Scientist: The target is a winged helix-turn-helix domain-containing protein from an unclassified Psychrobacter: MTKQTQNQIIKEHLLTGQPITSWQAITEYRITRLAKCIHELRKAGMNIQSKTVKDNGKHFSRYWVNKADDEVNNYE

The starting antibody Fv, numbered sequentially along each chain, is: VH: EVKLVESGGGLVQPGGSLRLSCATSGFTFSNFHMAWVRQPPGKALEWLAFILTPSLRNTTDYSASVKGRFTISRDNSQSILYLQMNTLRAEDSATYYCARFDVRSMSSGYWGQGTLVTVSA VL: QVLMTQTPLSLPVSLGDQASISCRSSQSLDEDFLSLFLEWYLQKPGQSPKLLIYKVSNRFSGVPDRFSGSGSGTDFTLKISRVEAEDLGVYYCFQLLFLRGTFGGGTKLEIK

A model of the two together, with the target as the first chain:
Amino acid sequence: MTKQTQNQIIKEHLLTGQPITSWQAITEYRITRLAKCIHELRKAGMNIQSKTVKDNGKHFSRYWVNKADDEVNNYE
Amino acid sequence: EVKLVESGGGLVQPGGSLRLSCATSGFTFSNFHMAWVRQPPGKALEWLAFILTPSLRNTTDYSASVKGRFTISRDNSQSILYLQMNTLRAEDSATYYCARFDVRSMSSGYWGQGTLVTVSA
Amino acid sequence: QVLMTQTPLSLPVSLGDQASISCRSSQSLDEDFLSLFLEWYLQKPGQSPKLLIYKVSNRFSGVPDRFSGSGSGTDFTLKISRVEAEDLGVYYCFQLLFLRGTFGGGTKLEIK
Repeated sequence: MTKQTQNQIIKEHLLTGQPITSWQAITEYRITRLAKCIHELRKAGMNIQSKTVKDNGKHFSRYWVNKADDEVNNYE
Repeated sequence: EVKLVESGGGLVQPGGSLRLSCATSGFTFSNFHMAWVRQPPGKALEWLAFILTPSLRNTTDYSASVKGRFTISRDNSQSILYLQMNTLRAEDSATYYCARFDVRSMSSGYWGQGTLVTVSA
Repeated sequence: QVLMTQTPLSLPVSLGDQASISCRSSQSLDEDFLSLFLEWYLQKPGQSPKLLIYKVSNRFSGVPDRFSGSGSGTDFTLKISRVEAEDLGVYYCFQLLFLRGTFGGGTKLEIK
């Protein structure tokens, strides 16, 4: 998968308003470097939120676009 | 006019297999996520399986009740959604609906009429 | 796994009444300013489900303004300001967090 294709997948996912975790990026899309995709999308102007979440003793990064930003469609 | 038409339902014995089809028309199929939802007679709707657009690699997800036994797939060139059902059980007896999900609202304004699956000895 | 609990299971009304249907999730759906994918569907007798409300409070195209949705966190409500005969049937709430959907158990709106 090319780097550009990975960024497009993550962008499209986030624009639904659905959150994504680093684990989900691997299991759903086979994207192992989610943080790099997020960095590049932020550079391109996406306002992406992040938080470290804990589940069953494991720590994951969770990324999303804010409810208000999704509704205003700031990324078109 | 948006149309979704399920087919392939019928009577099948426990342990058997069945393949459902959802023929679609009136919209660009590849632009939408698609889902299967079932409803046992007299009971609530149950979400079963979801398949994303080809731009998201036709990624699939399943409810725990059918994971490992059912496979959702899509033929984007013919605009057909499929559900392959293996190892059928009596509790799989239901009307099966296909539904078109909008990629922005993540909601389904369009459903098929349903196809009945009956699993009995 | 997010569970959705609807109350009441049956709601007898007279035509013209206001009706209120509740849906409660097993976990908060709006943590950290996430978009809320909570929806309401109506299934009339012998028909497929129809979308009424998406993203908590937005009416789908063609849905009368007597339908309104509200809520946040774990508690969501569908209101019908003046029930008409065509509103009878079973109402379902639905959530889709992390692309994993769950329907509520349904609320049957019926004549007293």

Colleague: Every structure and outcome here reflects a prediction model's view of the interface, not a lab measurement.

Scientist: Would ordering VL F33I give me a better binder?

Colleague: No, a predicted equivalent, so the start remains our reference. Phenylalanine, in CDR-L1, only grazes target W64 through K67. Isoleucine rests against target P19 and W64, but VL L34 loses those same contacts, suggesting an even trade.

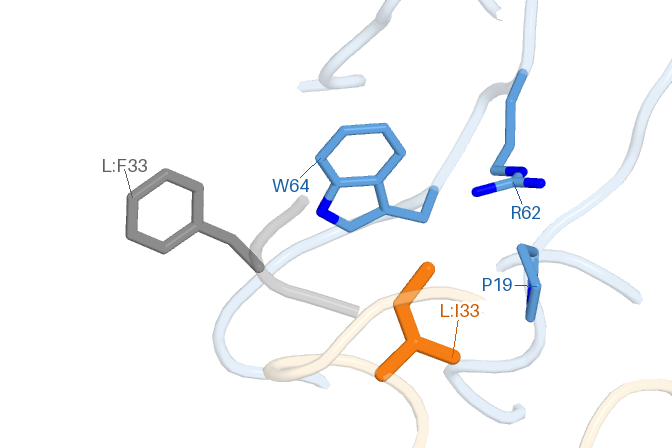
VL F33I near target P19, R62 and W64, with the old side chain gray, the new orange and target residues blue. Throughout, dashed lines are the polar contacts of just the one model drawn; the discussion ignores those that don't recur across predictions.

Scientist: Does VH T59K raise binding?

Colleague: It doesn't; it lowers predicted binding. This CDR-H2 threonine lies against target E28. Lysine could in principle pair with that acid, but the mutant has no reliable pose to show any pairing.

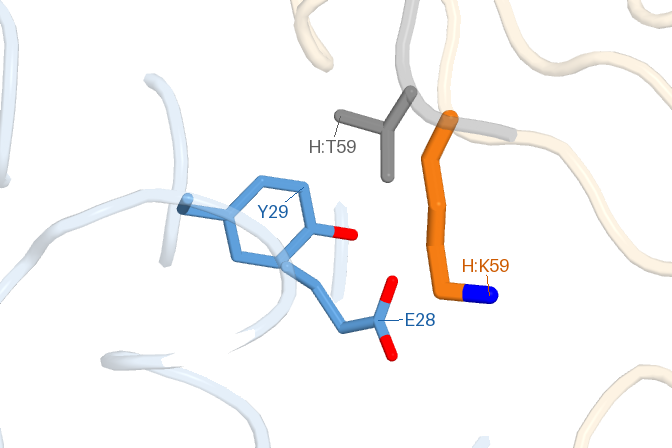
VH T59K beside target E28 and Y29.

Scientist: Does the VL F37Y mutant hold on more tightly?

Colleague: Seemingly not; its modelled grip loosens. Phenylalanine covers target loop residues G17 and Q18. An added hydroxyl may be awkward there, though the mutant's placement is uncertain.

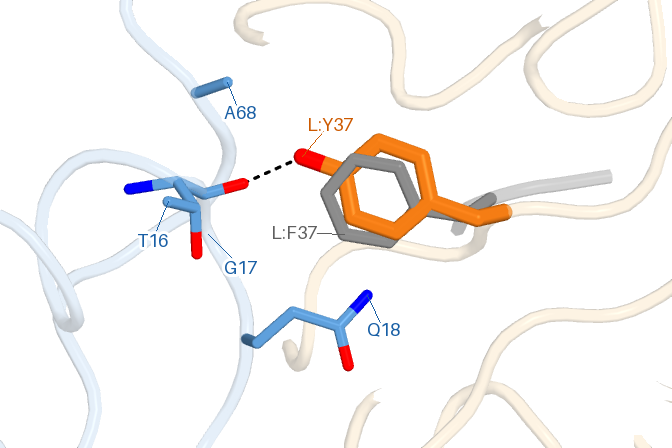
VL F37Y with target T16, G17, Q18 and A68.

Scientist: How would you describe the impact of VH R104Y?

Colleague: Strongly negative, by prediction. This CDR-H3 arginine merely brushes target L15 and T16, yet tyrosine leaves no dependable pose. Such faint contacts don't explain the drop.

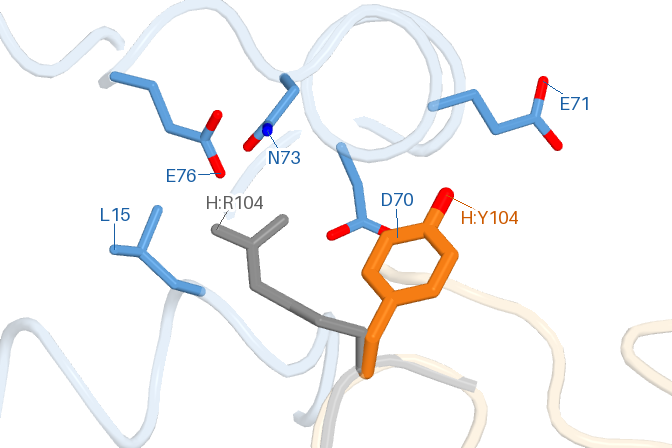
VH R104Y overlaid on the reference pose, near target L15, D70 and E71.

Scientist: What does VL F33I/S35I/L96Q/L99T do to affinity?

Colleague: It sharply reduces predicted affinity, and the pose becomes uncertain. In the reference, VL S35 touches target G17, VL L99 in CDR-L3 sits against target H13 and Q18, and the VL L96 and L99 backbones hydrogen-bond to that glutamine. Disturbing this cluster may be the cost. VL F33I is neutral alone, but the other edits can't be separated.

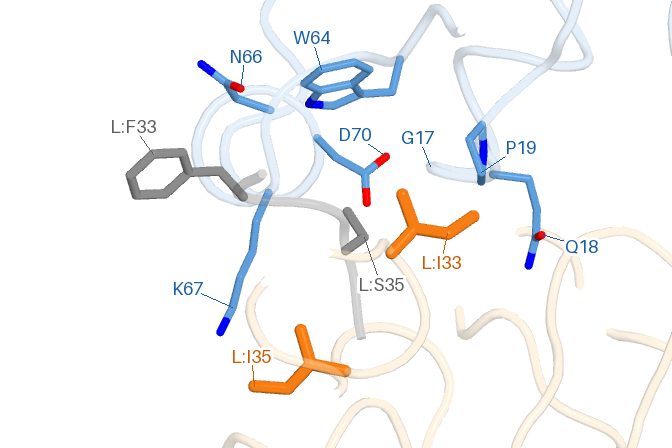
VL F33I/S35I overlaid on the reference pose, near target G17, P19 and W64.

Scientist: Would VH L56T/R104G with VL L34Y/F98L compromise the hold?

Colleague: Yes, severely, the model predicts, with no convincing placement. The edits change VH L56 against target I9, E12 and Y29, VL L34 against target P19 and W64, and VL F98 against target P19 and R62, plus the lightly engaged VH R104. Lost hydrophobic packing is plausible, but this mutant isolates no cause.

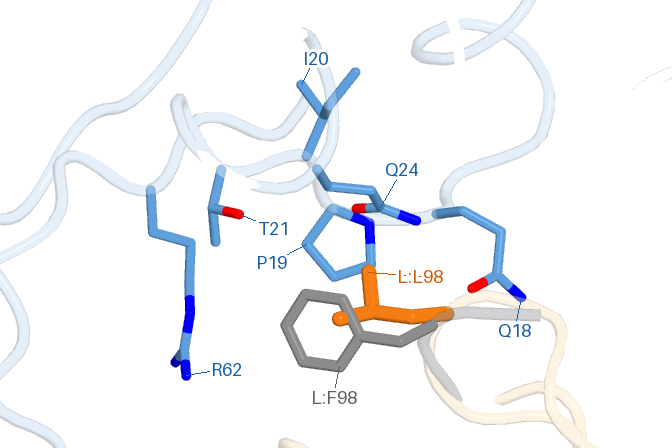
VL F98L from the combined mutant, overlaid on the reference pose near target Q18, P19 and R62.

Scientist: Would VL L36W give me a better binder?

Colleague: No, a far worse one in prediction. Leucine has no lasting target contact, and the tryptophan mutant can't be placed reliably. Contacts don't explain this; perhaps the bulky ring distorts CDR-L1.

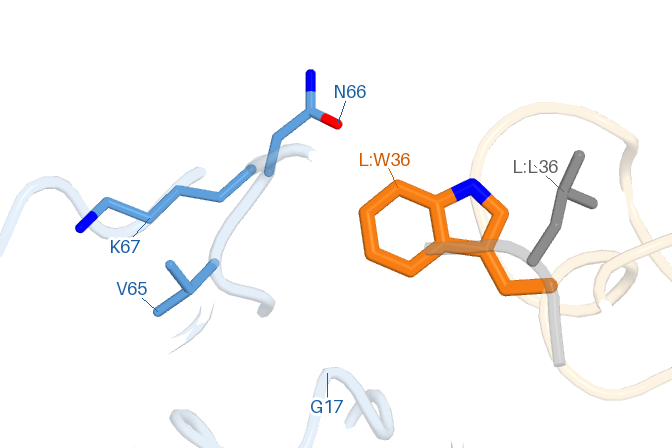
VL L36W with target G17, V65, N66 and K67.

Scientist: Does VL F98L alone raise binding?

Colleague: It doesn't; computed binding falls steeply, leaving no trustworthy pose. Phenylalanine lies against target P19 and R62 while its backbone bonds to target Q18. Leucine offers the same backbone, so I infer that the ring matters: flat aromatic faces suit proline and arginine.

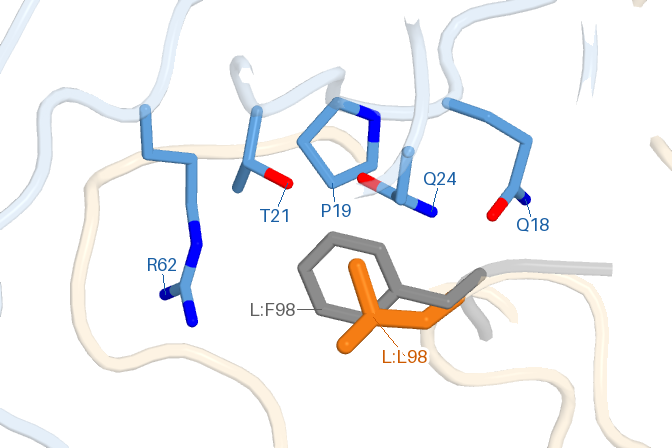
VL F98L among target Q18, P19, Q24 and R62.

Scientist: Does the VL F33V mutant grip more tightly?

Colleague: Seemingly not; its predicted grip stays similar. Valine exchanges phenylalanine's glancing contacts for packing against target P19. Meanwhile VL L34 leaves target P19 and W64, and VL D32 loses its backbone bond to that tryptophan, perhaps cancelling the gain.

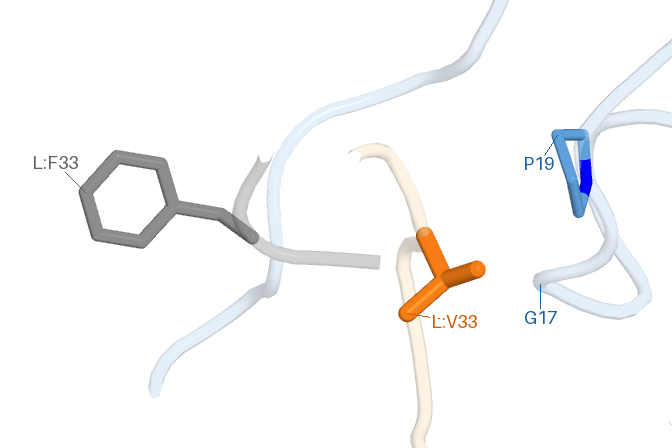
VL F33V near target G17 and P19, with the old binder overlaid on the new pose.

Scientist: What is the impact of VH V103A?

Colleague: Positive, by prediction, and it becomes the reference. Both side chains only skim target T16, while VL S35 gains contact with target K67. The smaller residue may let CDR-H3 settle differently, but its own contacts don't explain the improvement.

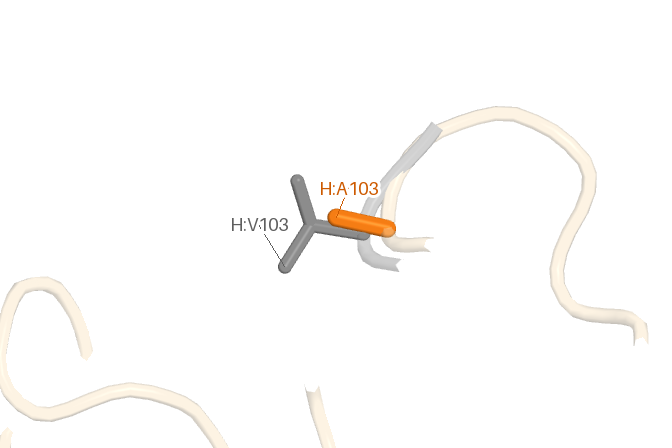
VH V103A, with no target residue close enough to draw.

Scientist: What does VH R100T do to affinity?

Colleague: It raises predicted affinity and joins the reference. Neither residue at this CDR-H3 position steadily contacts the target, so the effect looks indirect. VH T59 gains target Y29, and VL F33 takes over target P19 and W64 from VL L34, giving up a backbone bond to target K67.

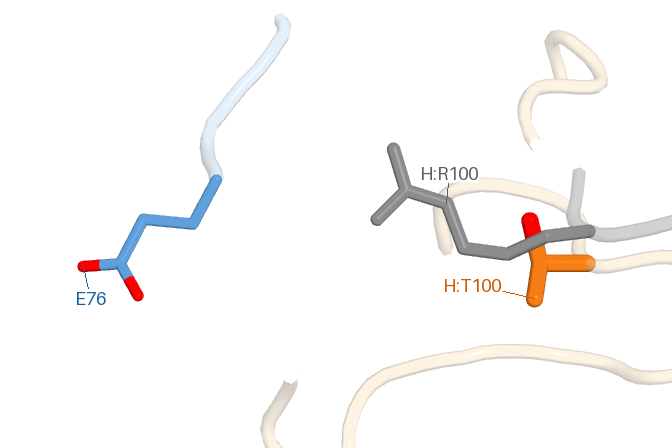
VH R100T with target E76.

Scientist: Would VL D30E compromise the hold?

Colleague: Unlikely; the modelled hold stays about the same, and the edit isn't kept. Neither acid steadily engages the target. VH R104 gains contacts, including a salt bridge to target E12, while VL D32 loses its bridge to target K51 and its hold on target W64. These may balance.

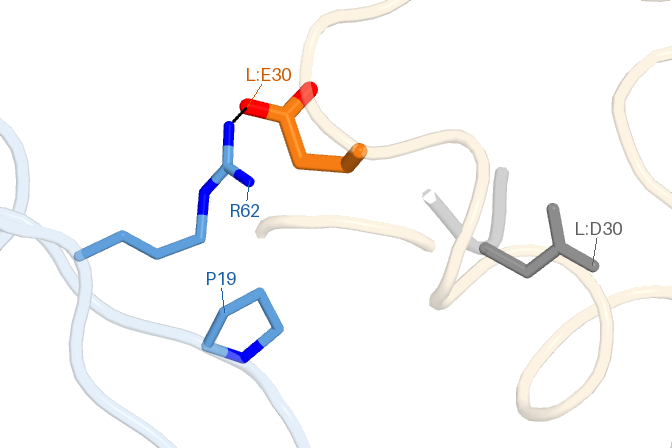
VL D30E near target P19 and R62, with the old binder overlaid on the new pose.

Scientist: Would ordering VL D32H get me a better binder?

Colleague: No, it is expected to be far worse. This CDR-L1 aspartate makes a salt bridge with target K51 and a backbone bond to target W64. Histidine touches both, and target R62, but makes neither bond. VL F33 also loses its packing, and VH S55 its bond to target E12. Removing an acid beside this basic patch, with none added nearby, probably contributes.

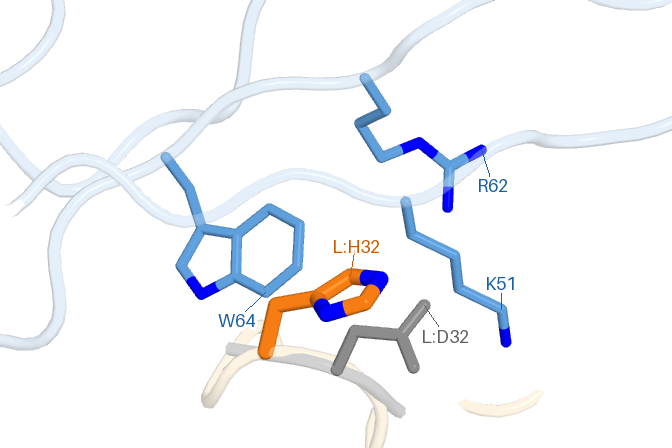
VL D32H beside target K51, R62 and W64.

Scientist: Say whether VL S35V raises binding.

Colleague: It doesn't; it greatly lowers predicted binding. Serine touches target G17. Valine keeps that contact, reaches target K67 and adds a backbone bond to target Q18. However, VL F37 comes away from target G17 and Q18, and VL F33 yields target W64 to VL L34. The branched side chain may gain its contacts by displacing more useful aromatic neighbours.

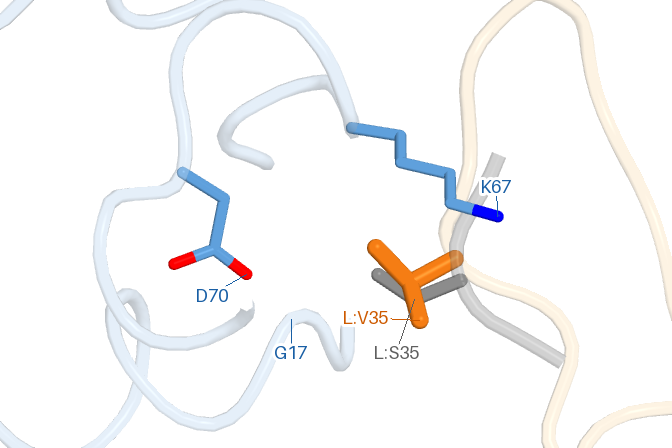
VL S35V near target G17, K67 and D70.

Scientist: Does the mutant combining VH F32Y with VL L29D/D30E/D32H hold on more tightly?

Colleague: Seemingly yes, in the prediction, and all four edits enter the reference. The pose shifts. VL E30 forms a salt bridge with target R62 and VL D29 grazes it, where neither predecessor had steady contact. VL H32 hydrogen-bonds to target N66, replacing aspartate's links to target K51 and W64. VL L99 trades packing on target Q18 for E28, and VH position 32 still has no steady contact. The neighbouring acids may compensate for the charge that histidine removes, but no single edit earns the credit.

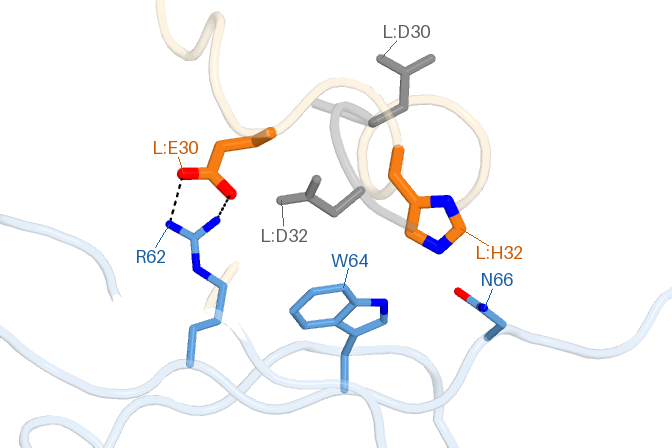
VL D30E/D32H near target R62, W64 and N66, with the old binder overlaid on the new pose.

Scientist: How would you describe the impact of VH R57G?

Colleague: Strongly negative, the model suggests. In the reference this CDR-H2 arginine only just reaches target I9, and the glycine mutant finds no reliable placement. So light a contact doesn't account for the loss; glycine's flexibility might unsettle the loop that presents VH S55 and L56.

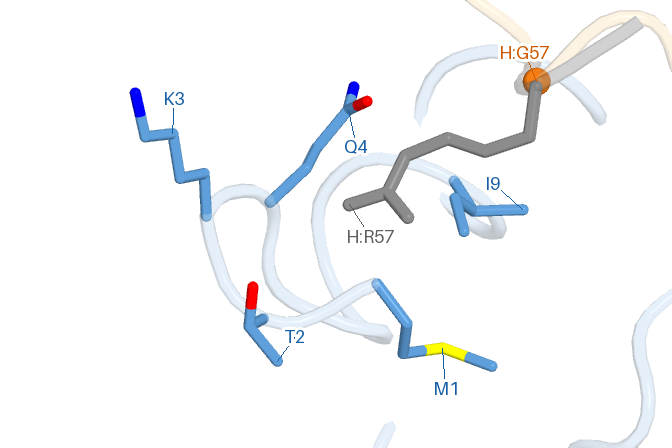
VH R57G overlaid on the reference pose, near target M1, Q4 and I9.

Scientist: And what does VL F33D do to affinity?

Colleague: It reduces predicted affinity by a wide margin. Phenylalanine now nestles against target P19 and W64, whereas aspartate keeps no lasting contact. The pose moves, and although VL H32 picks up target W64, VL E30 loses its salt bridge to target R62 and VL L99 leaves target E28. Since isoleucine and valine are tolerated in the starting design, this position seems to need a nonpolar side chain.

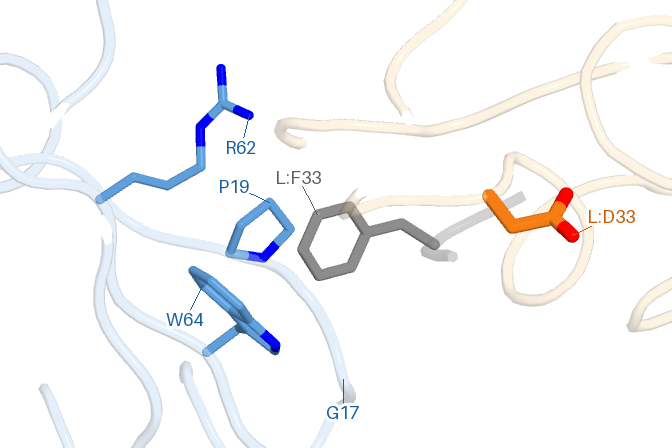
VL F33D with target G17, P19, R62 and W64.

Scientist: Would VH A103L/S105Y with VL F33L/F37Y compromise the hold?

Colleague: Yes, the computed hold is much weaker, so the reference stands. VL L33 preserves the packing against target P19 and W64. VL Y37 bonds to the backbone of target G17 but no longer covers target Q18. VH L103 only brushes target T16 and Q18, and VH Y105 loses serine's faint contact with target T16. As the pose shifts, VH M106 leaves target T16 and Q18, and VH S55 loses its bond to target E12. Those losses may outweigh the contacts gained elsewhere, though no one edit can be blamed.

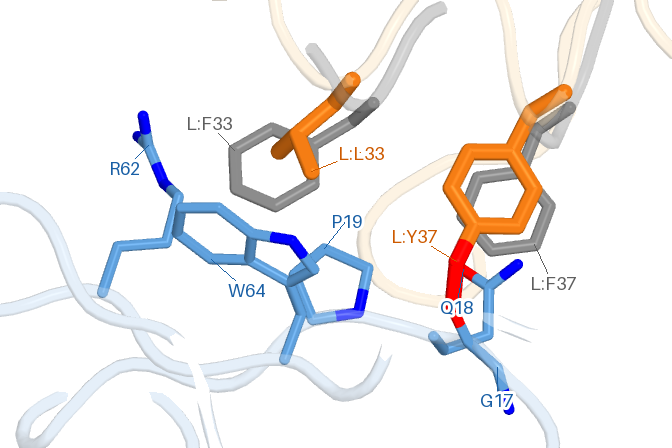
VL F33L/F37Y near target G17, Q18, P19 and W64, with the old binder overlaid on the new pose.

Scientist: Which design comes out best overall?

Colleague: The one carrying VH F32Y/R100T/V103A and VL L29D/D30E/D32H. It is predicted to bind far better than the start, with a confidently modelled interface. Its sequence is: VH: EVKLVESGGGLVQPGGSLRLSCATSGFTFSNYHMAWVRQPPGKALEWLAFILTPSLRNTTDYSASVKGRFTISRDNSQSILYLQMNTLRAEDSATYYCATFDARSMSSGYWGQGTLVTVSA VL: QVLMTQTPLSLPVSLGDQASISCRSSQSDEEHFLSLFLEWYLQKPGQSPKLLIYKVSNRFSGVPDRFSGSGSGTDFTLKISRVEAEDLGVYYCFQLLFLRGTFGGGTKLEIK

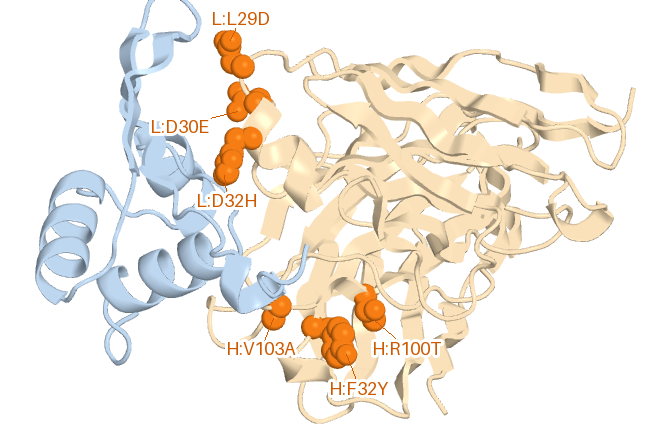
The final complex, with the target pale blue, the binder pale orange and side chains that differ from the start as orange spheres.

Scientist: So what does this target want from a binder?

Colleague: The predictions favor nonpolar cover over the target's G17 to P19 loop and nearby W64: phenylalanine at VL 37 and 98, and a hydrophobic residue at VL 33. The backbones of VL L96, F98 and L99 hydrogen-bond to target Q18, while VH M106 lies against target T16 and Q18. On the target's helices, VH S55 bonds to E12, VH L56 meets I9 and E12, and VH T59 rests against E28 and Y29.

They also favor a CDR-L1 acid that reaches target K51 or R62, and the small residues threonine at VH 100 and alanine at VH 103. Histidine at VL 32 is favored only alongside its companion edits. They argue against aspartate at VL 33, lysine at VH 59, tyrosine at VL 37, leucine at VL 98, extra bulk at VL 35 or 36, and the tested replacements of VH R57 and R104, however lightly those arginines seem to touch the target.